# Nanobody design review: Proteophosphoglycan from Fulvimarina pelagi

Target sequence: MMNDTNRTDSAGLAALAARAEGASATGAPVERWNPPYCGKIDMRIARDGRWFYQGSPIERPSLVRLFASVLKVEGDGETYLVTPVEKLIITVEDAHFIAVEVARHLEGEEPALTFRTNIGDLVTAGPDHAIELPDVLDDAFTPYLLVRAGLRAKLSRPVAMEVAEWLEKDADGIFLRSGGVRFAGPKGGLADE

Starting nanobody, numbered sequentially along the chain: QVQLQESGGGLVQPGGSLRLSCTASESNFYLYLMGWYRQISGKERELVARIYTENDSTDYSDSVKGRFTITRDNTKNTVYLQMNSLKRGDTAVYYCNALIDYRDKVTRIWGQGTQVTVSS

Here is the predicted structure of the unmutated complex.
Amino acid sequence: MMNDTNRTDSAGLAALAARAEGASATGAPVERWNPPYCGKIDMRIARDGRWFYQGSPIERPSLVRLFASVLKVEGDGETYLVTPVEKLIITVEDAHFIAVEVARHLEGEEPALTFRTNIGDLVTAGPDHAIELPDVLDDAFTPYLLVRAGLRAKLSRPVAMEVAEWLEKDADGIFLRSGGVRFAGPKGGLADE
Amino acid sequence: QVQLQESGGGLVQPGGSLRLSCTASESNFYLYLMGWYRQISGKERELVARIYTENDSTDYSDSVKGRFTITRDNTKNTVYLQMNSLKRGDTAVYYCNALIDYRDKVTRIWGQGTQVTVSS
Repeated sequence: MMNDTNRTDSAGLAALAARAEGASATGAPVERWNPPYCGKIDMRIARDGRWFYQGSPIERPSLVRLFASVLKVEGDGETYLVTPVEKLIITVEDAHFIAVEVARHLEGEEPALTFRTNIGDLVTAGPDHAIELPDVLDDAFTPYLLVRAGLRAKLSRPVAMEVAEWLEKDADGIFLRSGGVRFAGPKGGLADE
Repeated sequence: QVQLQESGGGLVQPGGSLRLSCTASESNFYLYLMGWYRQISGKERELVARIYTENDSTDYSDSVKGRFTITRDNTKNTVYLQMNSLKRGDTAVYYCNALIDYRDKVTRIWGQGTQVTVSS
């Protein structure tokens, strides 16, 4: 049991989870904490939204949701796990989340698009949650949705295709309406225009 | 709902020993760690010892290293704290603590506490 071998796997992850649970249980916004920087850890959010710690997948969804609840992007562009006593840089390969479902509904005559993320958040594109609708790159239309405070969800390909069906066009260009906001669409349109 | 039940507290003379135990009431959860905190009268609750279930590695506060030993029975979701060479400054309420995944949520749970009194 007691030996000189360094803990690098699940024991270290459990210790981090204990600190994150303490932070999450307060209900306080992560934005209010300014703890000391304690270095970078080998935690990675992959391009497909899976989470890894020291090369091993974090398989429990509840643990992923816990860590996601204490993410913060700071002015240096880095993503931190934040607790009351420390902040730690993690690696994010693309976006923090993946939008895996979308539903369109009407509030009066105005459309609203509500997305579900891979960790279960529901987010409606609108004044508080902007959606980026970039030009096609490498034959892919890949929008990004602001979830909170610099944290973004990449739209999965099926969800991006659904959003593409709701793009509108007028004399000023291509756009998407949601939540009372008009979001500028891809300037060159989609590949099949 | 998961509950922690502590036992083994009591009155002991300086230099004596006690063994605390703590058992979780259910088994339908995943256990990340178990351990002991204590609250000395007039002070905030502080870590004493904890054990991680994946590899049985341990953490101890500096004040108890070499005197206290935490162990686990992984078949019963039970943790033990062997307290040797007890000092008057060890007098406190000792609380069992666990971090678990219960009903798809990571949750910290606490026992009700057991009194340890070191007095001649």

All structures and outcomes described here are computed predictions, not experimental measurements.

## Step 1: Tyr32Phe

The first edit, Tyr32Phe, removes the hydroxyl from a ring in the binder's CDR1 that rests against target Leu63. It is predicted to be advantageous, and the variant becomes the incumbent. Phe32 keeps that contact and also reaches target Arg60, which binder Asp101 now packs against too. A less polar ring probably sits more comfortably between the leucine and the arginine's hydrocarbon stem.

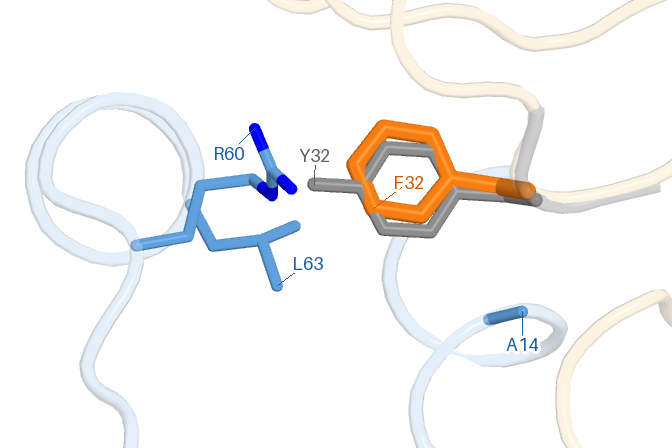
Tyr32Phe beside target Ala14, Arg60 and Leu63, with the old side chain in gray, the new one in orange and target residues in blue. The close-ups each come from a single predicted structure, whose polar contacts are dashed; the description keeps to bonds found in a majority of the models.

## Step 2: Tyr52Arg

Tyr52Arg replaces a CDR2 ring lying on the target's helical Ala14 and Ala15. The edit is expected to reduce affinity sharply and is dropped. No reliable binding arrangement emerges. Alanine methyl groups suit a broad aromatic face, and presumably offer nothing to offset a partly buried charge.

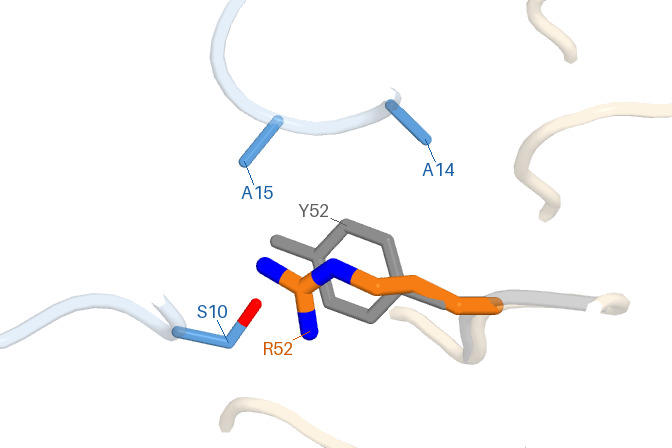
Tyr52Arg overlaid on the incumbent's pose, near target Ser10, Ala14 and Ala15.

## Step 3: Tyr30Ile and Asp101Glu

Tyr30Ile changes a CDR1 residue leaning on target Arg60. Asp101Glu lengthens a CDR3 acid that packs and forms a salt bridge with the same arginine while hydrogen-bonding to target Ser62. Together they are predicted to be damaging, so the incumbent stands.

Ile30 still touches the arginine, and Glu101 keeps both polar bonds, though its packing moves to the serine. Binder Val106 loses contact with target Glu21. The fit around the arginine may be poorer, but neither edit can be singled out.

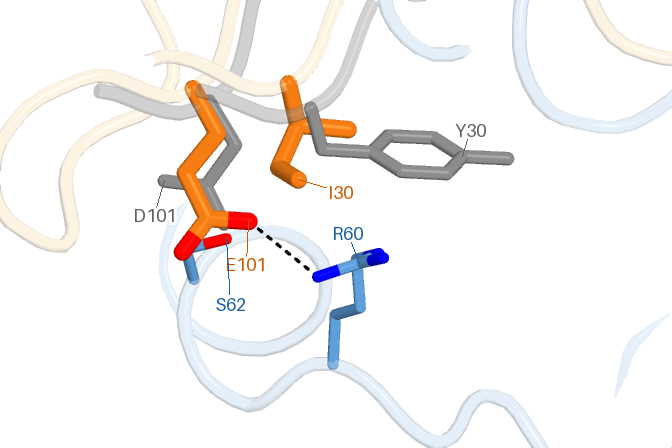
Tyr30Ile and Asp101Glu with target Arg60 and Ser62.

## Step 4: Asp101Ser

Asp101Ser puts a small neutral side chain in place of the acid linking target Arg60 and Ser62. The prediction is severely damaging, with no dependable docked structure, and the aspartate stays. Serine can hydrogen-bond but cannot balance the arginine's charge, which suggests that the salt bridge is an anchor.

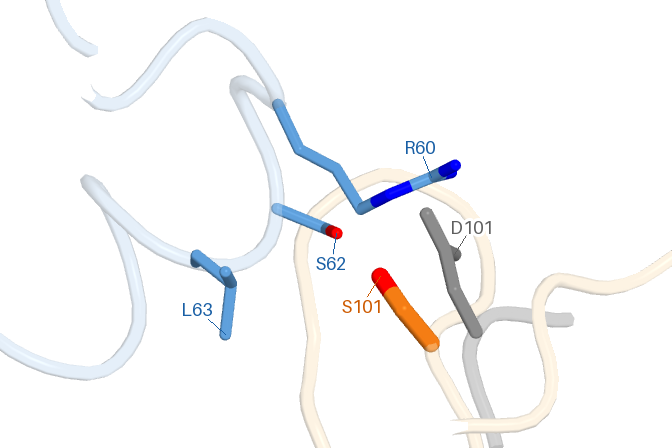
Asp101Ser superimposed on the incumbent's pose, with target Arg60, Ser62 and Leu63.

## Step 5: Val106Pro

In CDR3, Val106Pro alters a residue nestled among target Glu21, Ser62, Leu63 and Leu66, where two helical segments meet. A large reduction in affinity is expected, and the edit is discarded. The variant's placement on the target is uncertain. Proline lacks valine's branched shape and constrains the backbone, so it may both fill the site poorly and distort the loop.

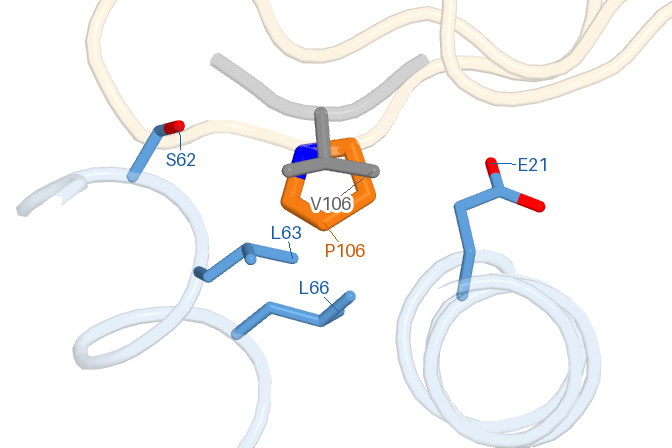
Val106Pro placed on the incumbent's pose, among target Glu21, Ser62, Leu63 and Leu66.

## Step 6: Tyr30Leu and Arg50Leu

Tyr30Leu swaps the ring on target Arg60 for an aliphatic group, while Arg50Leu changes a CDR2 residue with no consistent target contact. The pair is predicted to be damaging and is not kept. Leu30 still meets the arginine, Leu50 has no stable partner, and binder Val106 again leaves target Glu21. Arginine often stacks well on aromatic rings, so losing the tyrosine could matter here and in step 3, though both include a second edit.

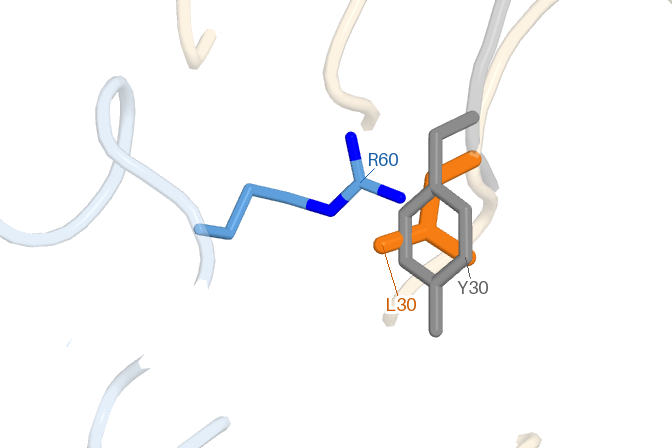
Tyr30Leu next to target Arg60.

## Step 7: Leu99Arg

Leu99Arg introduces a charge where CDR3 covers target Ala17, Ala18 and Glu21. This is expected to reduce affinity greatly, leaving the incumbent unchanged. No convincing complex is modelled. Although the glutamate offers an opposite charge, this largely nonpolar helix face probably needs leucine's compact, hydrophobic shape.

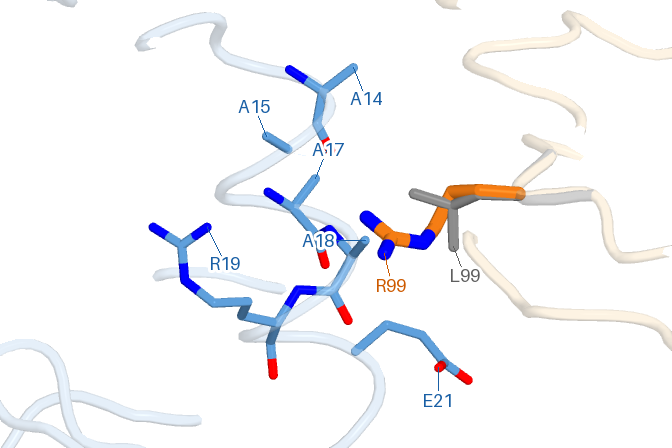
Leu99Arg overlaid on the incumbent's pose, near target Ala17, Ala18 and Glu21.

## Step 8: Lys105Arg

Lys105Arg exchanges one basic residue for another at a CDR3 position that only grazes target Ser62. It is predicted to be tolerated, with no clear gain, so lysine is retained. The binder shifts on the target, but Arg105 also just brushes the serine. This side chain seems peripheral to the interface.

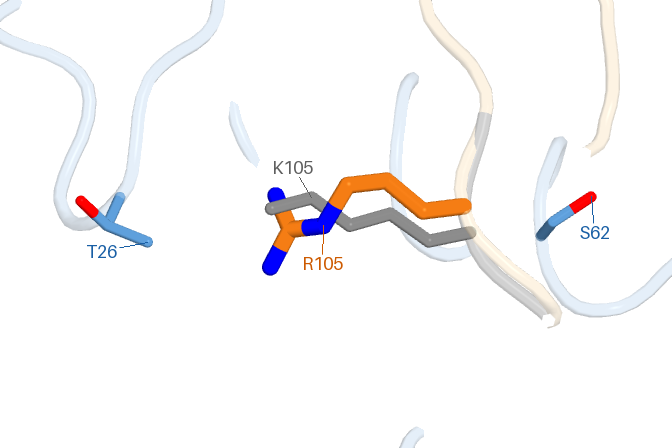
Lys105Arg with target Thr26 and Ser62.

## Step 9: Leu99Phe and Arg108Ile

Leu99Phe enlarges the residue on target Ala17, Ala18 and Glu21. Arg108Ile removes a CDR3 side chain that hydrogen-bonds to the backbone of target Ala18 and forms a salt bridge with Glu21. The combination is predicted to be highly damaging and is set aside. With no trustworthy pose to inspect, crowding by the ring and loss of the polar bonds are both possible causes.

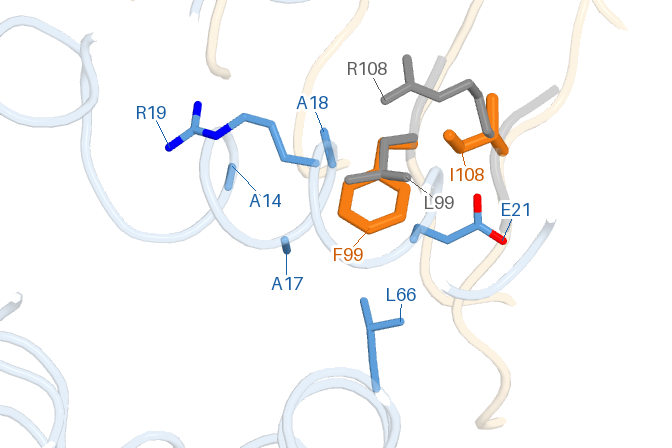
Leu99Phe and Arg108Ile near target Ala17, Ala18 and Glu21.

## Step 10: Arg108Leu

Arg108Leu, made alone, gives up the same bonds to target Ala18 and Glu21. Affinity is expected to stay about the same, and the incumbent remains. Leu108 packs against the glutamate, while binder Val106 loses touch with it. The salt bridge thus appears dispensable. That casts suspicion on Phe99 in step 9, although isoleucine need not behave like leucine.

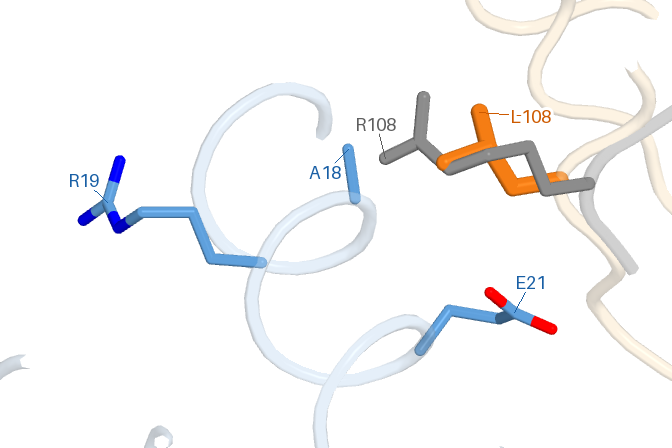
Arg108Leu beside target Ala18, Arg19 and Glu21.

## Step 11: Arg108Gln

Arg108Gln offers a shorter, neutral amide in place of the arginine bonded to target Ala18 and Glu21. The edit is expected to enhance affinity and joins Phe32 in the new incumbent.

The pose shifts, and binder Val106 no longer touches target Glu21. Gln108 preserves the bond to the Ala18 backbone, packs on Glu21 and hydrogen-bonds to it, including through backbone atoms. Glutamine seems to combine leucine's close packing with polar bonding, without a charged group that is costly to pull out of water.

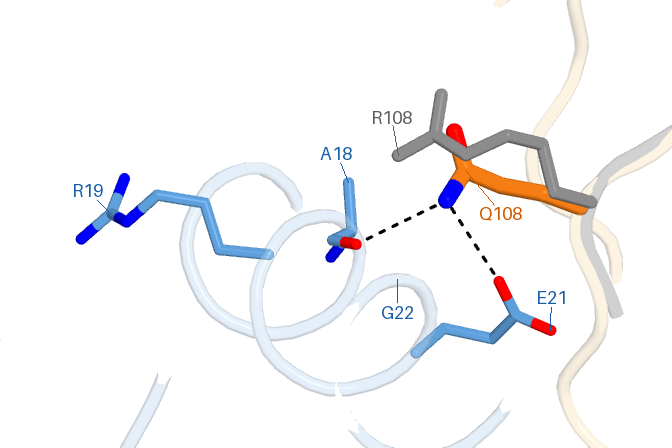
Arg108Gln with target Ala18, Arg19, Glu21 and Gly22.

## Step 12: Asp101Glu and Val106Ser

Asp101Glu again extends the acid bonded to target Arg60 and Ser62, now alongside Val106Ser, which changes the residue against target Ser62, Leu63 and Leu66. The predicted damage is large, and neither edit is carried forward. The binder finds no well-defined position. Because Glu101 still docks in step 3, a hydroxyl facing the leucines is the likelier problem, though this pairing cannot establish it.

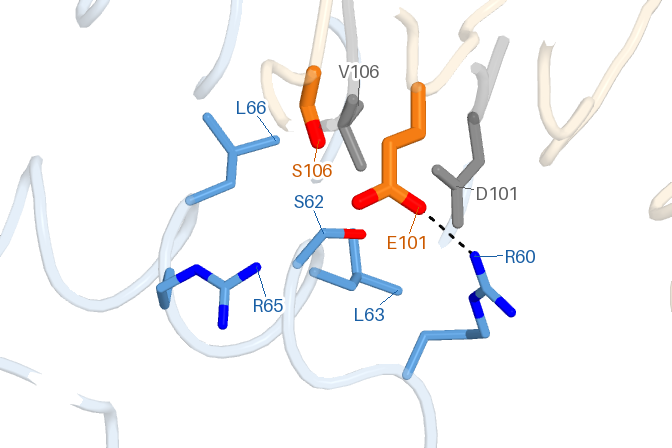
Asp101Glu and Val106Ser among target Arg60, Ser62, Leu63, Arg65 and Leu66.

## Step 13: Val106Ala

Val106Ala trims the side chain touching target Ser62, Leu63 and Leu66 to a methyl group. Reduced affinity is expected, so valine stays. Ala106 still reaches Ser62 and Leu66 but falls short of Leu63. Taken with the proline and serine variants, this suggests a site that wants nonpolar bulk on an undistorted backbone.

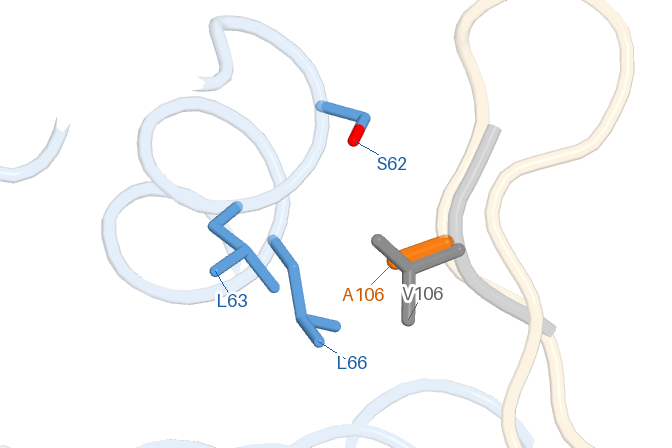
Val106Ala against target Ser62, Leu63 and Leu66.

## Step 14: Arg50Lys

Arg50Lys keeps the positive charge on a CDR2 residue that now makes only glancing contact with target Ala15. It is predicted to be strongly damaging and is rejected. The binder repositions, and Lys50 has no persistent target contact. The contacts do not explain so large a loss; the arginine might support the binder's own loops.

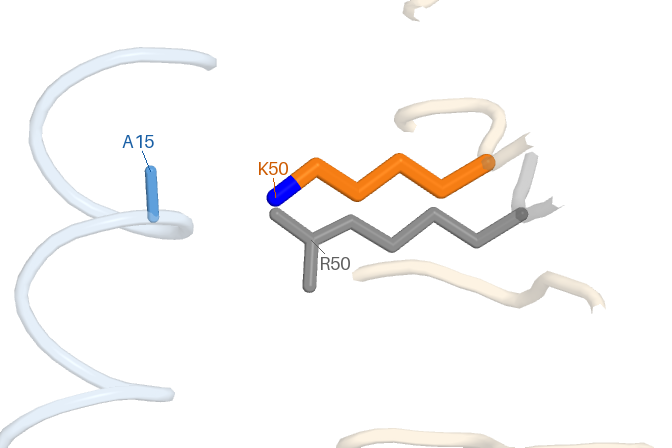
Arg50Lys near target Ala15.

## Step 15: Glu54Tyr

Glu54Tyr places an aromatic ring where a CDR2 acid rests on target Ser10. Affinity is expected to fall, and the incumbent holds. Tyr54 packs on the same serine without gaining another partner. The contacts give no clear reason, though this polar stretch may offer a ring little to bury against.

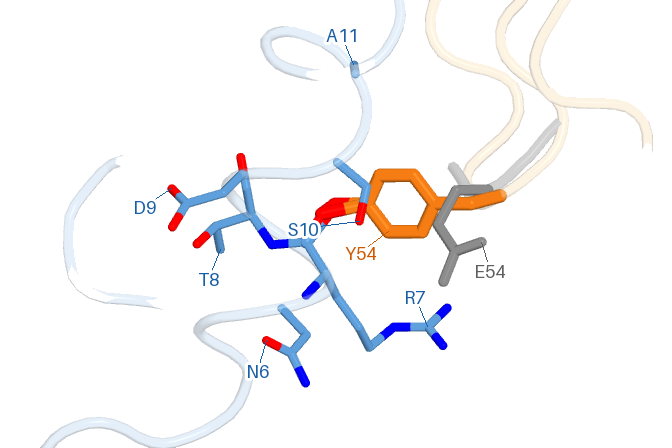
Glu54Tyr beside target residues Asn6 through Ala11, including Ser10.

## Step 16: Asn55Asp and Thr58His

Both edits lie in CDR2: Asn55Asp changes a residue that skims target Ala11, and Thr58His one with no regular target contact. The pair is predicted to be advantageous, and both enter the incumbent.

Asp55 packs on target Thr8 and hydrogen-bonds to its side chain and backbone. His58 makes a backbone hydrogen bond with target Arg7, which also gains packing from binder Tyr52 and a salt bridge with binder Asp59. Engaging this loop near the target's N-terminus probably explains the gain, but the credit cannot be divided between the edits.

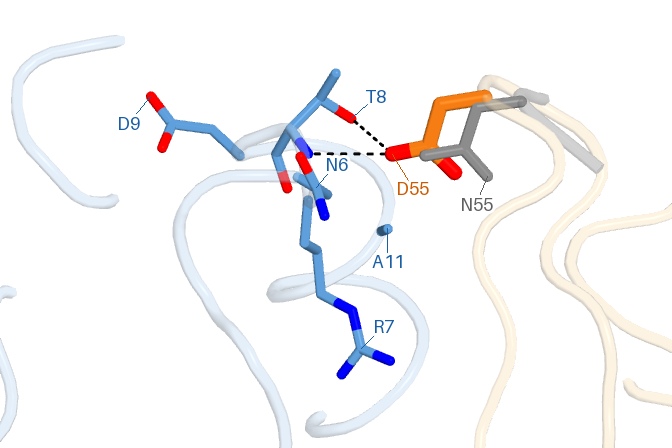
Asn55Asp with target Asn6, Arg7, Thr8, Asp9 and Ala11.

## Step 17: Leu99Ile

Leu99Ile moves the branch point of the side chain covering target Ala17, Ala18 and Glu21. A steep reduction in affinity is expected, so leucine is kept. Ile99 touches only Ala18, and binder Gln108 loses its bond to that residue's backbone, although binder Val106 regains target Glu21. As the arginine and phenylalanine variants also suggest, this site seems to select for leucine's particular shape.

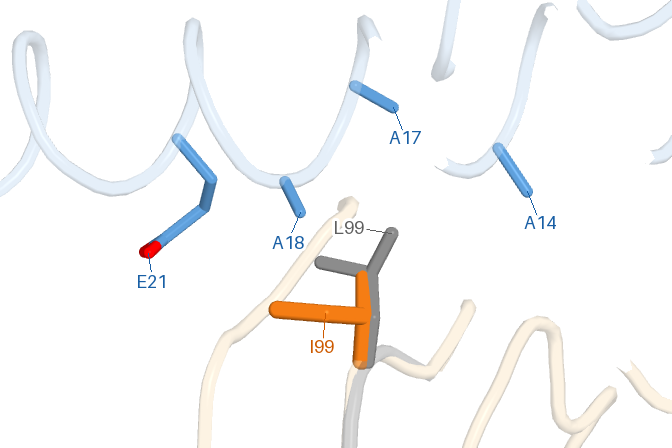
Leu99Ile against target Ala14, Ala17, Ala18 and Glu21.

## The final design

The best design is the incumbent from step 16, carrying Tyr32Phe, Asn55Asp, Thr58His and Arg108Gln. It is predicted to be far better than the starting nanobody, with a confidently modelled interface.

Final sequence: QVQLQESGGGLVQPGGSLRLSCTASESNFYLFLMGWYRQISGKERELVARIYTEDDSHDYSDSVKGRFTITRDNTKNTVYLQMNSLKRGDTAVYYCNALIDYRDKVTQIWGQGTQVTVSS

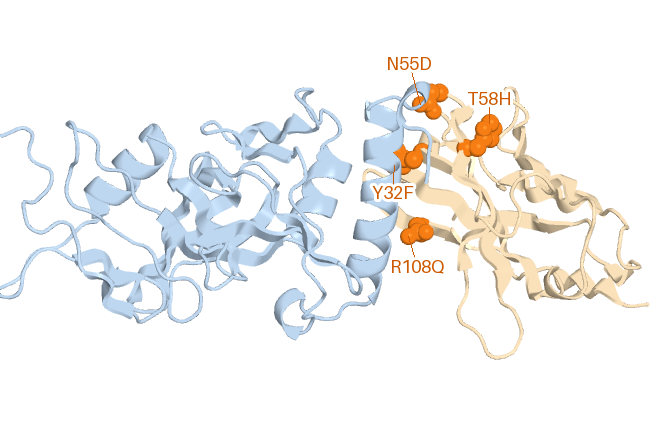
The whole final complex, with the target in pale blue, the binder in pale orange and side chains that differ from the start as orange spheres.

## What this target wants from a binder

The predictions favor a closely fitted nonpolar center. On the target's alanine-rich helix, that means binder Tyr52 over Ala11, Ala14 and Ala15, and binder Leu99 over Ala17, Ala18 and Glu21. Binder Val106 fills the site at target Leu63 and Leu66, while binder Phe32 spans target Ala14, Arg60 and Leu63.

Around that center, they favor well-placed polar groups. Binder Asp101 pairs with target Arg60 and Ser62, and binder Asp104, never varied, with target Arg65. Neutral Gln108 on the binder suits target Glu21 better than arginine does. Binder Asp55 and His58, tested only together, engage the target's Arg7 and Thr8 loop with help from binder Asp59.

The predictions argue against arginine at binder positions 52 and 99, even an isomer swap at 99, removing the acid at 101, shrinking or constraining 106, and tyrosine at 54. They also favor keeping binder Arg50 despite its sparse contacts and, more tentatively, the ring of binder Tyr30.